A surface built largely from alanine poses a chemical problem for a binder: methyl groups offer little to grip and nothing to hydrogen-bond with. The site considered here, on an NAD(P)H-dependent oxidoreductase from Actinomycetes, centers on an alanine-rich helix flanked by loops. The binder is a nanobody, numbered sequentially along its chain rather than by an antibody convention. All structures and changes in binding come from computational prediction, not measurement.

Target sequence: MTHVHVVYAHPSEQGFTREVLGAFLSGLDEAGLTYTLSDLYAMDFRSELTRAEYERESGHRTDVPVPEDIAAEHAKLAAADVWVFLYPVWWADCPARLKGWFDRVWTVGFAYKPAGVCVARKALVLCTAGYSIADLEASGATRR

Starting nanobody: EVQLVESGGGLVQAGGSLRLSCVASGIGANLNYMAWYRQPPGNERDWVATIVYGYPAYADSVKGRFTVSRDNAKNTLYLQMNSLEPEDTATYYCWDFLNQIWGQGTLVTVSS

Backbone model:
């Protein structure tokens, strides 16, 4: 059975990106697929790579455990056949919290060398570009 | 050349318990990124539980009933299965994410 891990990064409990998440998860349920979710803002996921984390990386110290929060992310990613990243596009990129998630999660011994680690069969990016209704009306973009 | 050998399967009544073991051996063997999967008769292999540096994650269908753990001194991964149900009937496999190796599996049959 296909298992999906969803990494979601949006600070608001409302709005279009949240609606996309709800529809996507409902679609997984209807398809009989199982999933896990990392809601990075709800988790208050720490984005900053610490000195200790950097030193573990630079020394390629796979004998040193990753922090507990990172191990939890690794366990969810490793269990999944498909990884989904769902986030708004801010300044032509992903939110800083998602960038920080990559910085901290993509460790040696998991994401690369020497043994190679969990390899997702597929990765999917679902991103949204949105403005407030007032922003759209002011810009004239609503005519298209 | 890592090898994984599962054991502890058998026939058990619904509501019962079993503990499965997976012994890892060979050069490069470690238990840092391990999982349990199961394959029900005539079905695909399904994820059950993952353990990363001692931190576990569980499929919703087994959460609260199954516990994954490890004993690094014995190079052994465990799956404690409680409150077993007929739908838990499957061949159970351990999986090593780092070395990308399956064990041979151990059969669990839960009768009503």
């Amino acid at each position: 059975m296909t298992h999906v891990h969803v990494v979601y990064a949006h600070p608001s409990e409302q709005g279009f990106t949240r609606e996309v998440l709800g529809a996507f998860l409902s679609g997984l349920d209807e398809a009989g697929l199982t999933y896990t979710l990392s809601d990075l803002y709800a988790m208050d996921f720490r984005s900053e790579l610490t000195r200790a984390e950097y030193e573990r990386e630079s020394g390629h110290r796979t004998d040193v455990p990753v922090p507990e929060d990172i191990a939890a992310e690794h366990a969810k990613l490793a269990a999944a056949d498909v990884w989904v990243f769902l986030y708004p596009v801010w300044w032509a990129d992903c939110p800083a919290r998602l960038k920080g998630w990559f910085d901290r999660v993509w460790t040696v011994g998991f994401a690369y060398k020497p043994a190679g680690v969990c390899v997702a069969r597929k990765a999917l990016v679902l991103c949204t570009a949105g403005y407030s209704i007032a922003d759209l009306e002011a810009s004239g973009a609503t005519r298209r | 050349e890592v090898q994984l050998v599962e054991s502890g399967g058998g026939l058990v009544q619904a509501g019962g318990s079993l503990r499965l073991s997976c012994v890892a051996s060979g050069i490069g063997a470690n238990l840092n990124y391990m999982a349990w999967y199961r394959q029900p008769p005539g079905n695909e292999r399904d994820w059950v539980a993952t353990i990363v540096y001692g931190y576990p994650a569980y499929a919703d269908s087994v959460k609260g009933r199954f516990t994954v753990s490890r004993d690094n001194a014995k190079n052994t991964l465990y799956l404690q299965m409680n409150s077993l149900e007929p739908e838990d009937t499957a061949t159970y496999y351990c999986w090593d994410f780092l070395n990308q190796i399956w064990g041979q599996g151990t059969l669990v049959t839960v009768s009503s």

In the starting model, the binder's CDR2 loop lies against the helix at target A71, H74 and A75. CDR1 also meets H74, CDR3 touches A78 and V117, and framework residues reach the target's amino terminus. This design is the first lead, and each step mutates whichever lead is current.

## Step 1: Y33R

The predicted effect of Y33R, in CDR1, is strongly unfavorable for binding. The tyrosine hydrogen-bonds to target H74 and packs against H74, F110 and V117, whereas the arginine variant cannot be placed reliably. A flexible, charged chain is probably a poor substitute for a ring in these largely nonpolar surroundings.

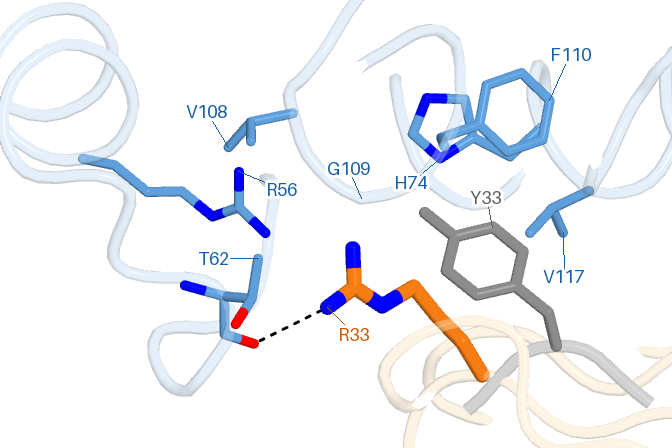
Y33R near target H74, F110 and V117, with the old side chain in gray, the new one in orange and target residues in blue. Each close-up shows one of several predicted models, with close polar atoms joined by dashes; the text counts only contacts that most of the models share.

## Step 2: N32R and T50A

The N32R, T50A variant is predicted to interact far more weakly than the current lead. In the lead, N32 of CDR1 grazes target T62, and T50 of CDR2 rests on A75. The variant has no dependable pose. Added charge or lost packing could be responsible, but the paired mutations cannot be separated.

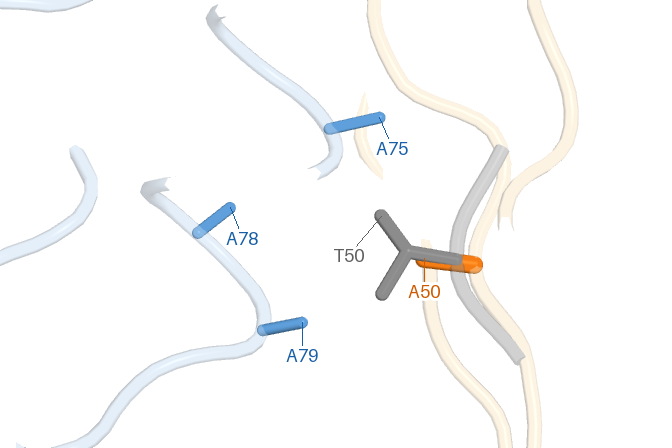
T50A, overlaid on the earlier pose, near target A75, A78 and A79.

## Step 3: Y33V

With Y33V in place, the nanobody is expected to bind more loosely. It adopts a different pose, in which valine touches target A71 instead of H74, F110 and V117. Nonpolar character alone seems insufficient, since valine lacks both the reach and the hydroxyl of tyrosine.

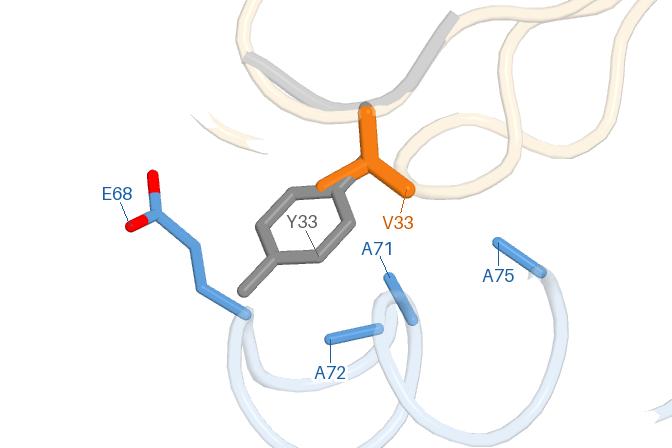
Y33V near target A71, A72 and A75, with the old binder overlaid on the new pose.

## Step 4: Y53T

Y53T, in CDR2, is computed to be very unfavorable for binding. The tyrosine packs against target P65 and V66 and hydrogen-bonds to R56 and the T62 backbone. With threonine, the placement becomes uncertain. The short, branched side chain keeps a hydroxyl but presumably cannot span the distance to this target loop.

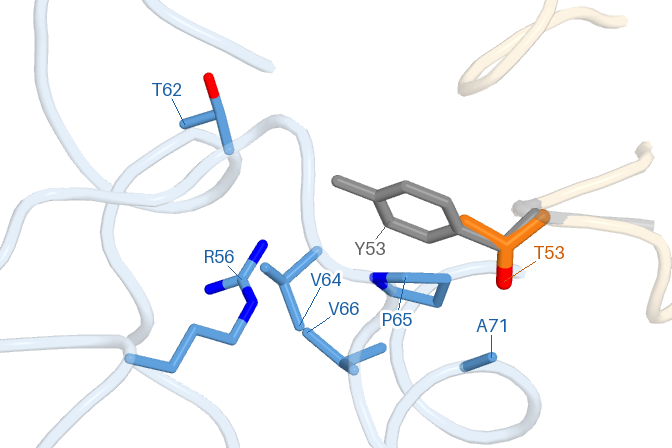
Y53T, overlaid on the earlier pose, near target R56, T62, P65 and V66.

## Step 5: T50N and Y55F

The modelled interaction of the T50N, Y55F variant loses strength against the current lead. These CDR2 positions originally cover the target helix, T50 at A75 and Y55 at E68 and A71. One mutation introduces a polar amide and the other removes a hydroxyl. No reliable pose emerges, and neither can be singled out as the cause.

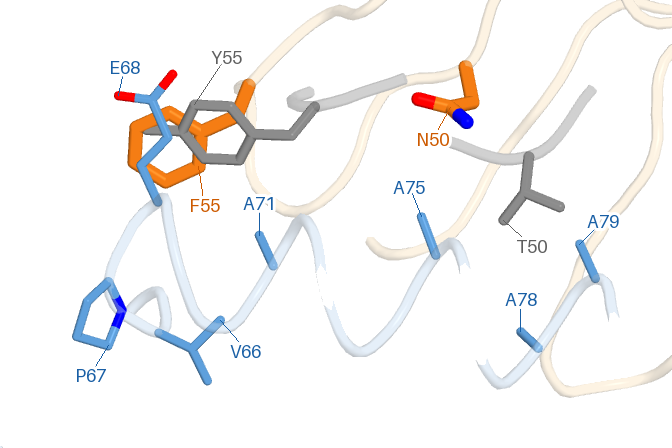
T50N and Y55F near target E68, A71 and A75.

## Step 6: T50M

Carrying T50M, the nanobody is predicted to bind much more loosely. The threonine contact with target A75 gives way to an unsettled model. Methionine is chemically compatible with alanine, so the likelier difficulty is fitting its longer chain so close to the helix.

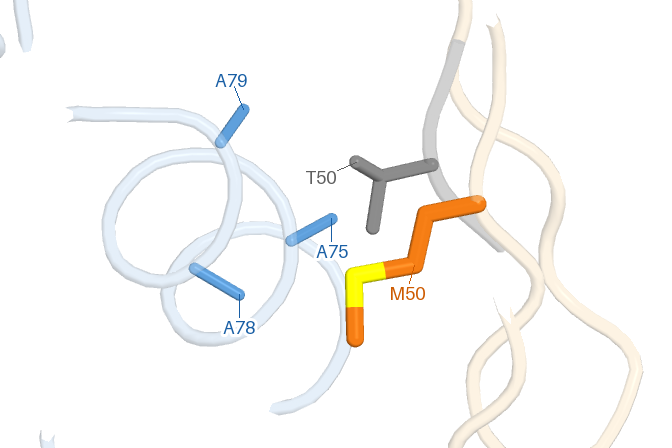
T50M near target A75, A78 and A79.

## Step 7: F97Y

The predicted effect of F97Y, in CDR3, is favorable for binding. Phenylalanine simply packs against target A78. Tyrosine keeps that contact, touches V117 and adds a hydrogen bond to the A78 backbone. The new hydroxyl plausibly accounts for the gain: even where side chains offer no polar partner, the main chain can. This variant becomes the current lead.

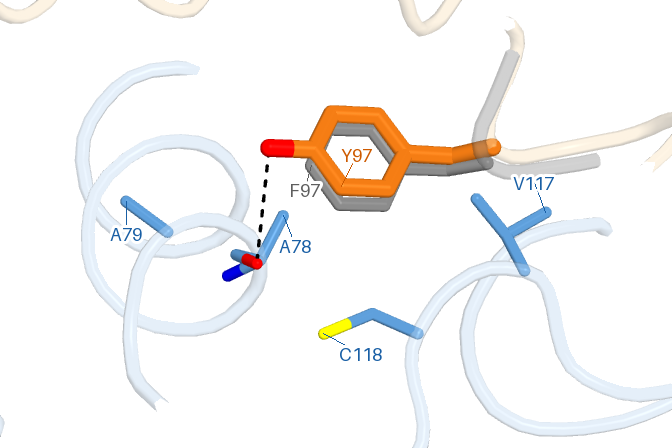
F97Y near target A78, A79 and V117.

## Step 8: Y53Q

The Y53Q variant is computed to keep roughly the strength of the current lead. Glutamine gives up the hydrogen bonds to target R56 and T62, but still packs against P65 and bonds to the V66 backbone. Elsewhere, binder W47 and A57 gain contacts with target T36 and A75, respectively, while binder Y55 leaves A72. Glutamine is longer than threonine, which may explain why it is tolerated. The lead keeps its tyrosine.

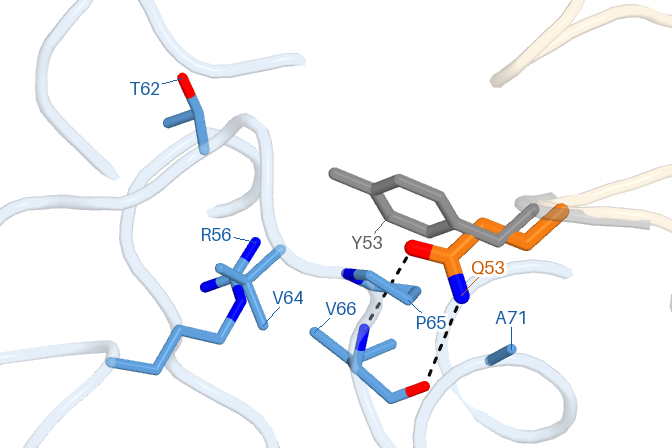
Y53Q near target R56, T62, P65 and V66.

## Step 9: V52Y and Y55F

With V52Y and Y55F together, the nanobody is expected to bind far less tightly. In the lead, V52 nestles among target A71, H74 and A75, and Y55 lies over E68, A71 and A72. The variant finds no convincing pose. Crowding by a ring at position 52 is a reasonable suspect, but Y55F is never tested alone and may contribute.

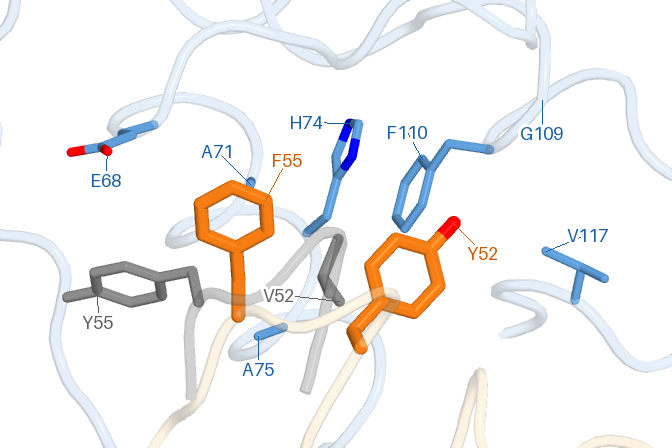
V52Y and Y55F near target E68, A71, H74 and A75.

## Step 10: Y53F

Y53F is predicted to be about neutral for binding. Phenylalanine retains the packing against target P65 and V66 while losing both hydrogen bonds. Taken with the threonine and glutamine variants, this suggests that reaching the loop around P65 matters more than bonding to R56 or T62. The lead is unchanged.

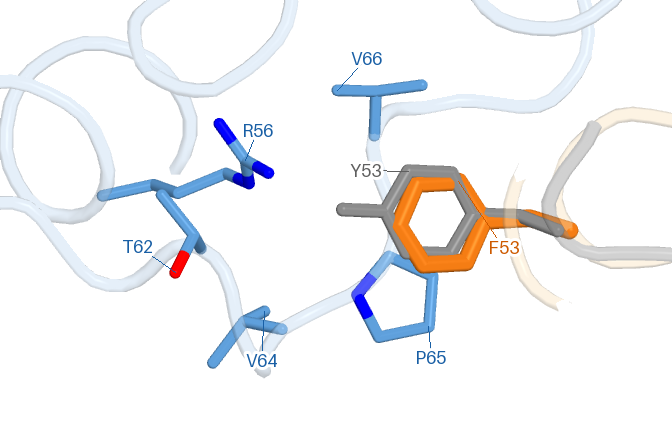
Y53F near target R56, T62, P65 and V66.

## Step 11: G54D and P56I

The modelled interaction of the G54D, P56I variant gains strength over the current lead. Neither original CDR2 residue contacts the target steadily; afterward, D54 only brushes target P65 and I56 still makes no stable contact. Binder Y55 gains target A75 and Y97 gains A79, while the binder-to-target contacts Y33–V117, D46–M1 and W47–H3 disappear.

These exchanges do not clearly explain the result. Replacing glycine and proline may alter the loop's preferred shape, though neither mutation can be credited individually. Both are carried forward.

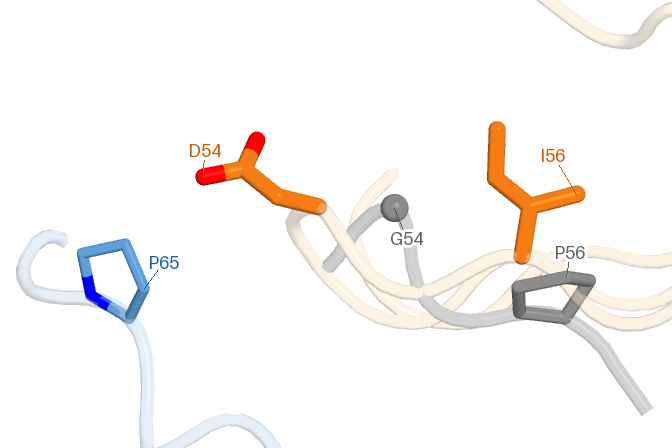
G54D and P56I near target P65.

## Step 12: Y33E

With Y33E in place, the nanobody is predicted to bind much more loosely. The tyrosine's hydrogen bond to target H74 and its packing against H74 and F110 give way to an uncertain placement. Both charges have now fared badly here, which points to a need for the ring rather than for a particular charge.

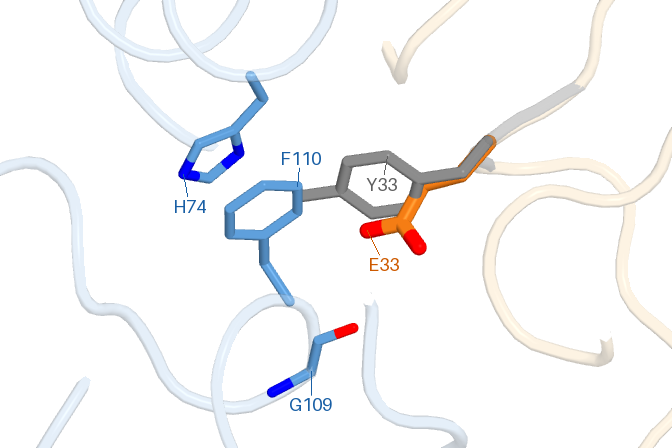
Y33E, overlaid on the earlier pose, near target H74, G109 and F110.

## Step 13: T50K

The computed effect of T50K is strongly unfavorable for binding. Threonine sits against target A75, whereas lysine yields no trustworthy pose. As with methionine, length is the probable obstacle, perhaps compounded by burying a charge against a methyl group.

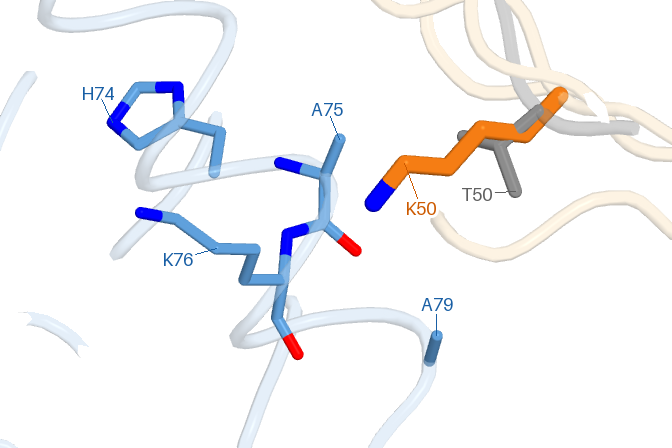
T50K, overlaid on the earlier pose, near target H74, A75 and K76.

## Step 14: Y55R

The Y55R variant is predicted to lose much strength against the current lead. The tyrosine now covers target A71, A72 and A75, and the arginine variant cannot be positioned with confidence. A flat ring probably shields this patch of methyl groups better than a charged chain that favors water.

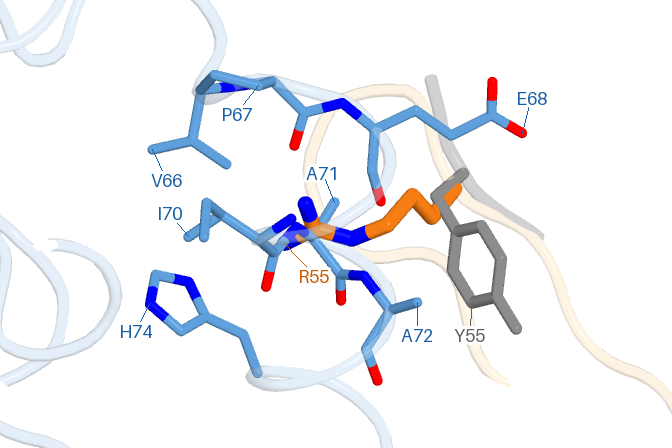
Y55R, overlaid on the earlier pose, near target A71, A72 and H74.

## Step 15: A57L

Carrying A57L, in CDR2, the nanobody is expected to bind more tightly. Alanine makes no steady contact, but leucine reaches target A75 and K76. Binder D46 regains its hydrogen bond to the M1 backbone, and W47 packs against target H3 and A79. Meanwhile, binder Y53 loses both hydrogen bonds and Y97 leaves A79. The larger nonpolar side chain appears to fill unused space along the helix, outweighing those losses. This variant becomes the current lead.

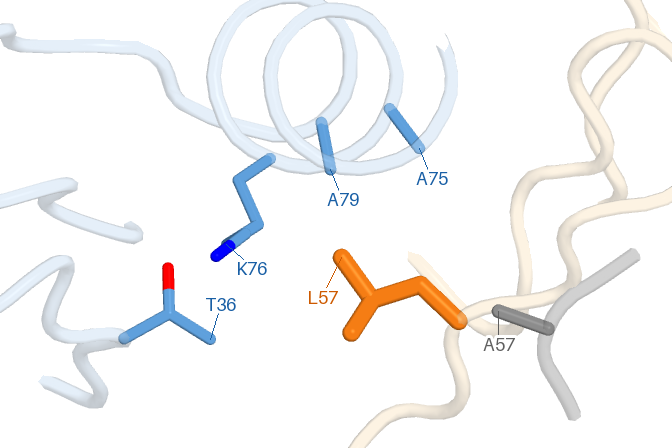
A57L near target A75, K76 and A79.

## Step 16: Y33N and Y97D

Together, Y33N and Y97D are predicted to be highly unfavorable for binding. N33 merely skims target G109, giving up H74 and F110. D97 abandons A78 for a salt bridge and a backbone hydrogen bond with target K113. Binder Y53 recovers its two hydrogen bonds, and L98 moves from target V117 to G109. The new polar contacts seem unable to compensate for two lost rings, although each mutation's share is unknown.

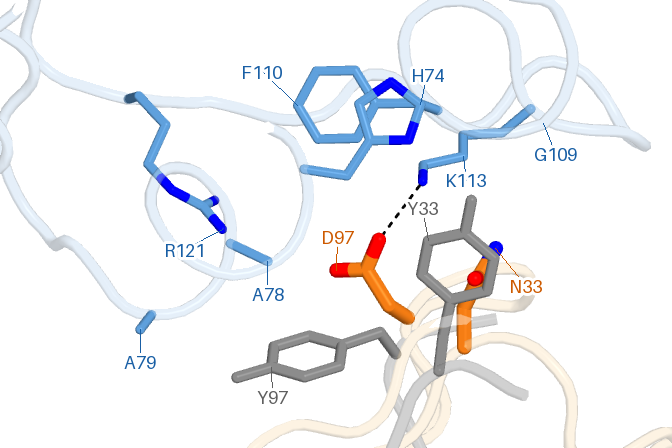
Y33N and Y97D near target H74, A78, G109, F110 and K113.

## The final design

The best design overall is the lead from step 15, which combines G54D, P56I, A57L and F97Y. Its modelled interface is confident, and it is predicted to bind far better than the starting nanobody.

Final nanobody: EVQLVESGGGLVQAGGSLRLSCVASGIGANLNYMAWYRQPPGNERDWVATIVYDYILYADSVKGRFTVSRDNAKNTLYLQMNSLEPEDTATYYCWDYLNQIWGQGTLVTVSS

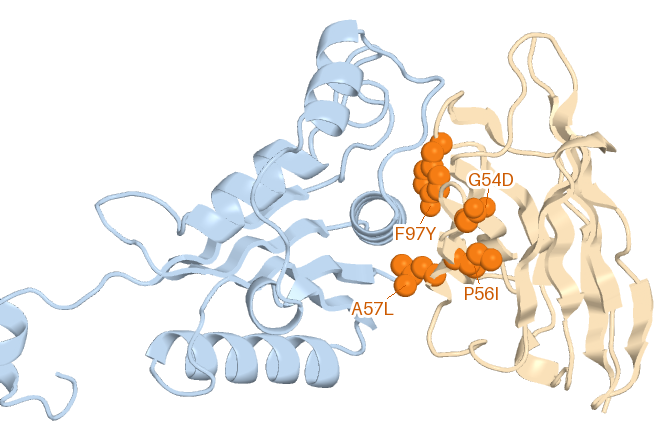
The final complex, with the target in pale blue, the binder in pale orange and side chains that differ from the start as orange spheres.

The predictions favor a binder that covers the alanine-rich helix with closely fitted, uncharged side chains. Tyrosine suits binder position 33, against target H74 and F110; position 55, over A71, A72 and A75; and position 97, where it bonds to the A78 backbone. Compact T50 and, less certainly, V52 suit the close approach to A75, while position 57 benefits from the reach of leucine. Position 53 accepts tyrosine, phenylalanine or glutamine, apparently because each reaches P65. The D54 and I56 pair is favored despite making little direct contact.

The changes to avoid, by the same predictions, are charges at binder positions 33, 50 and 55, long side chains at 50, short ones at 33 and 53, and the exchange of aromatic packing for additional polar contacts.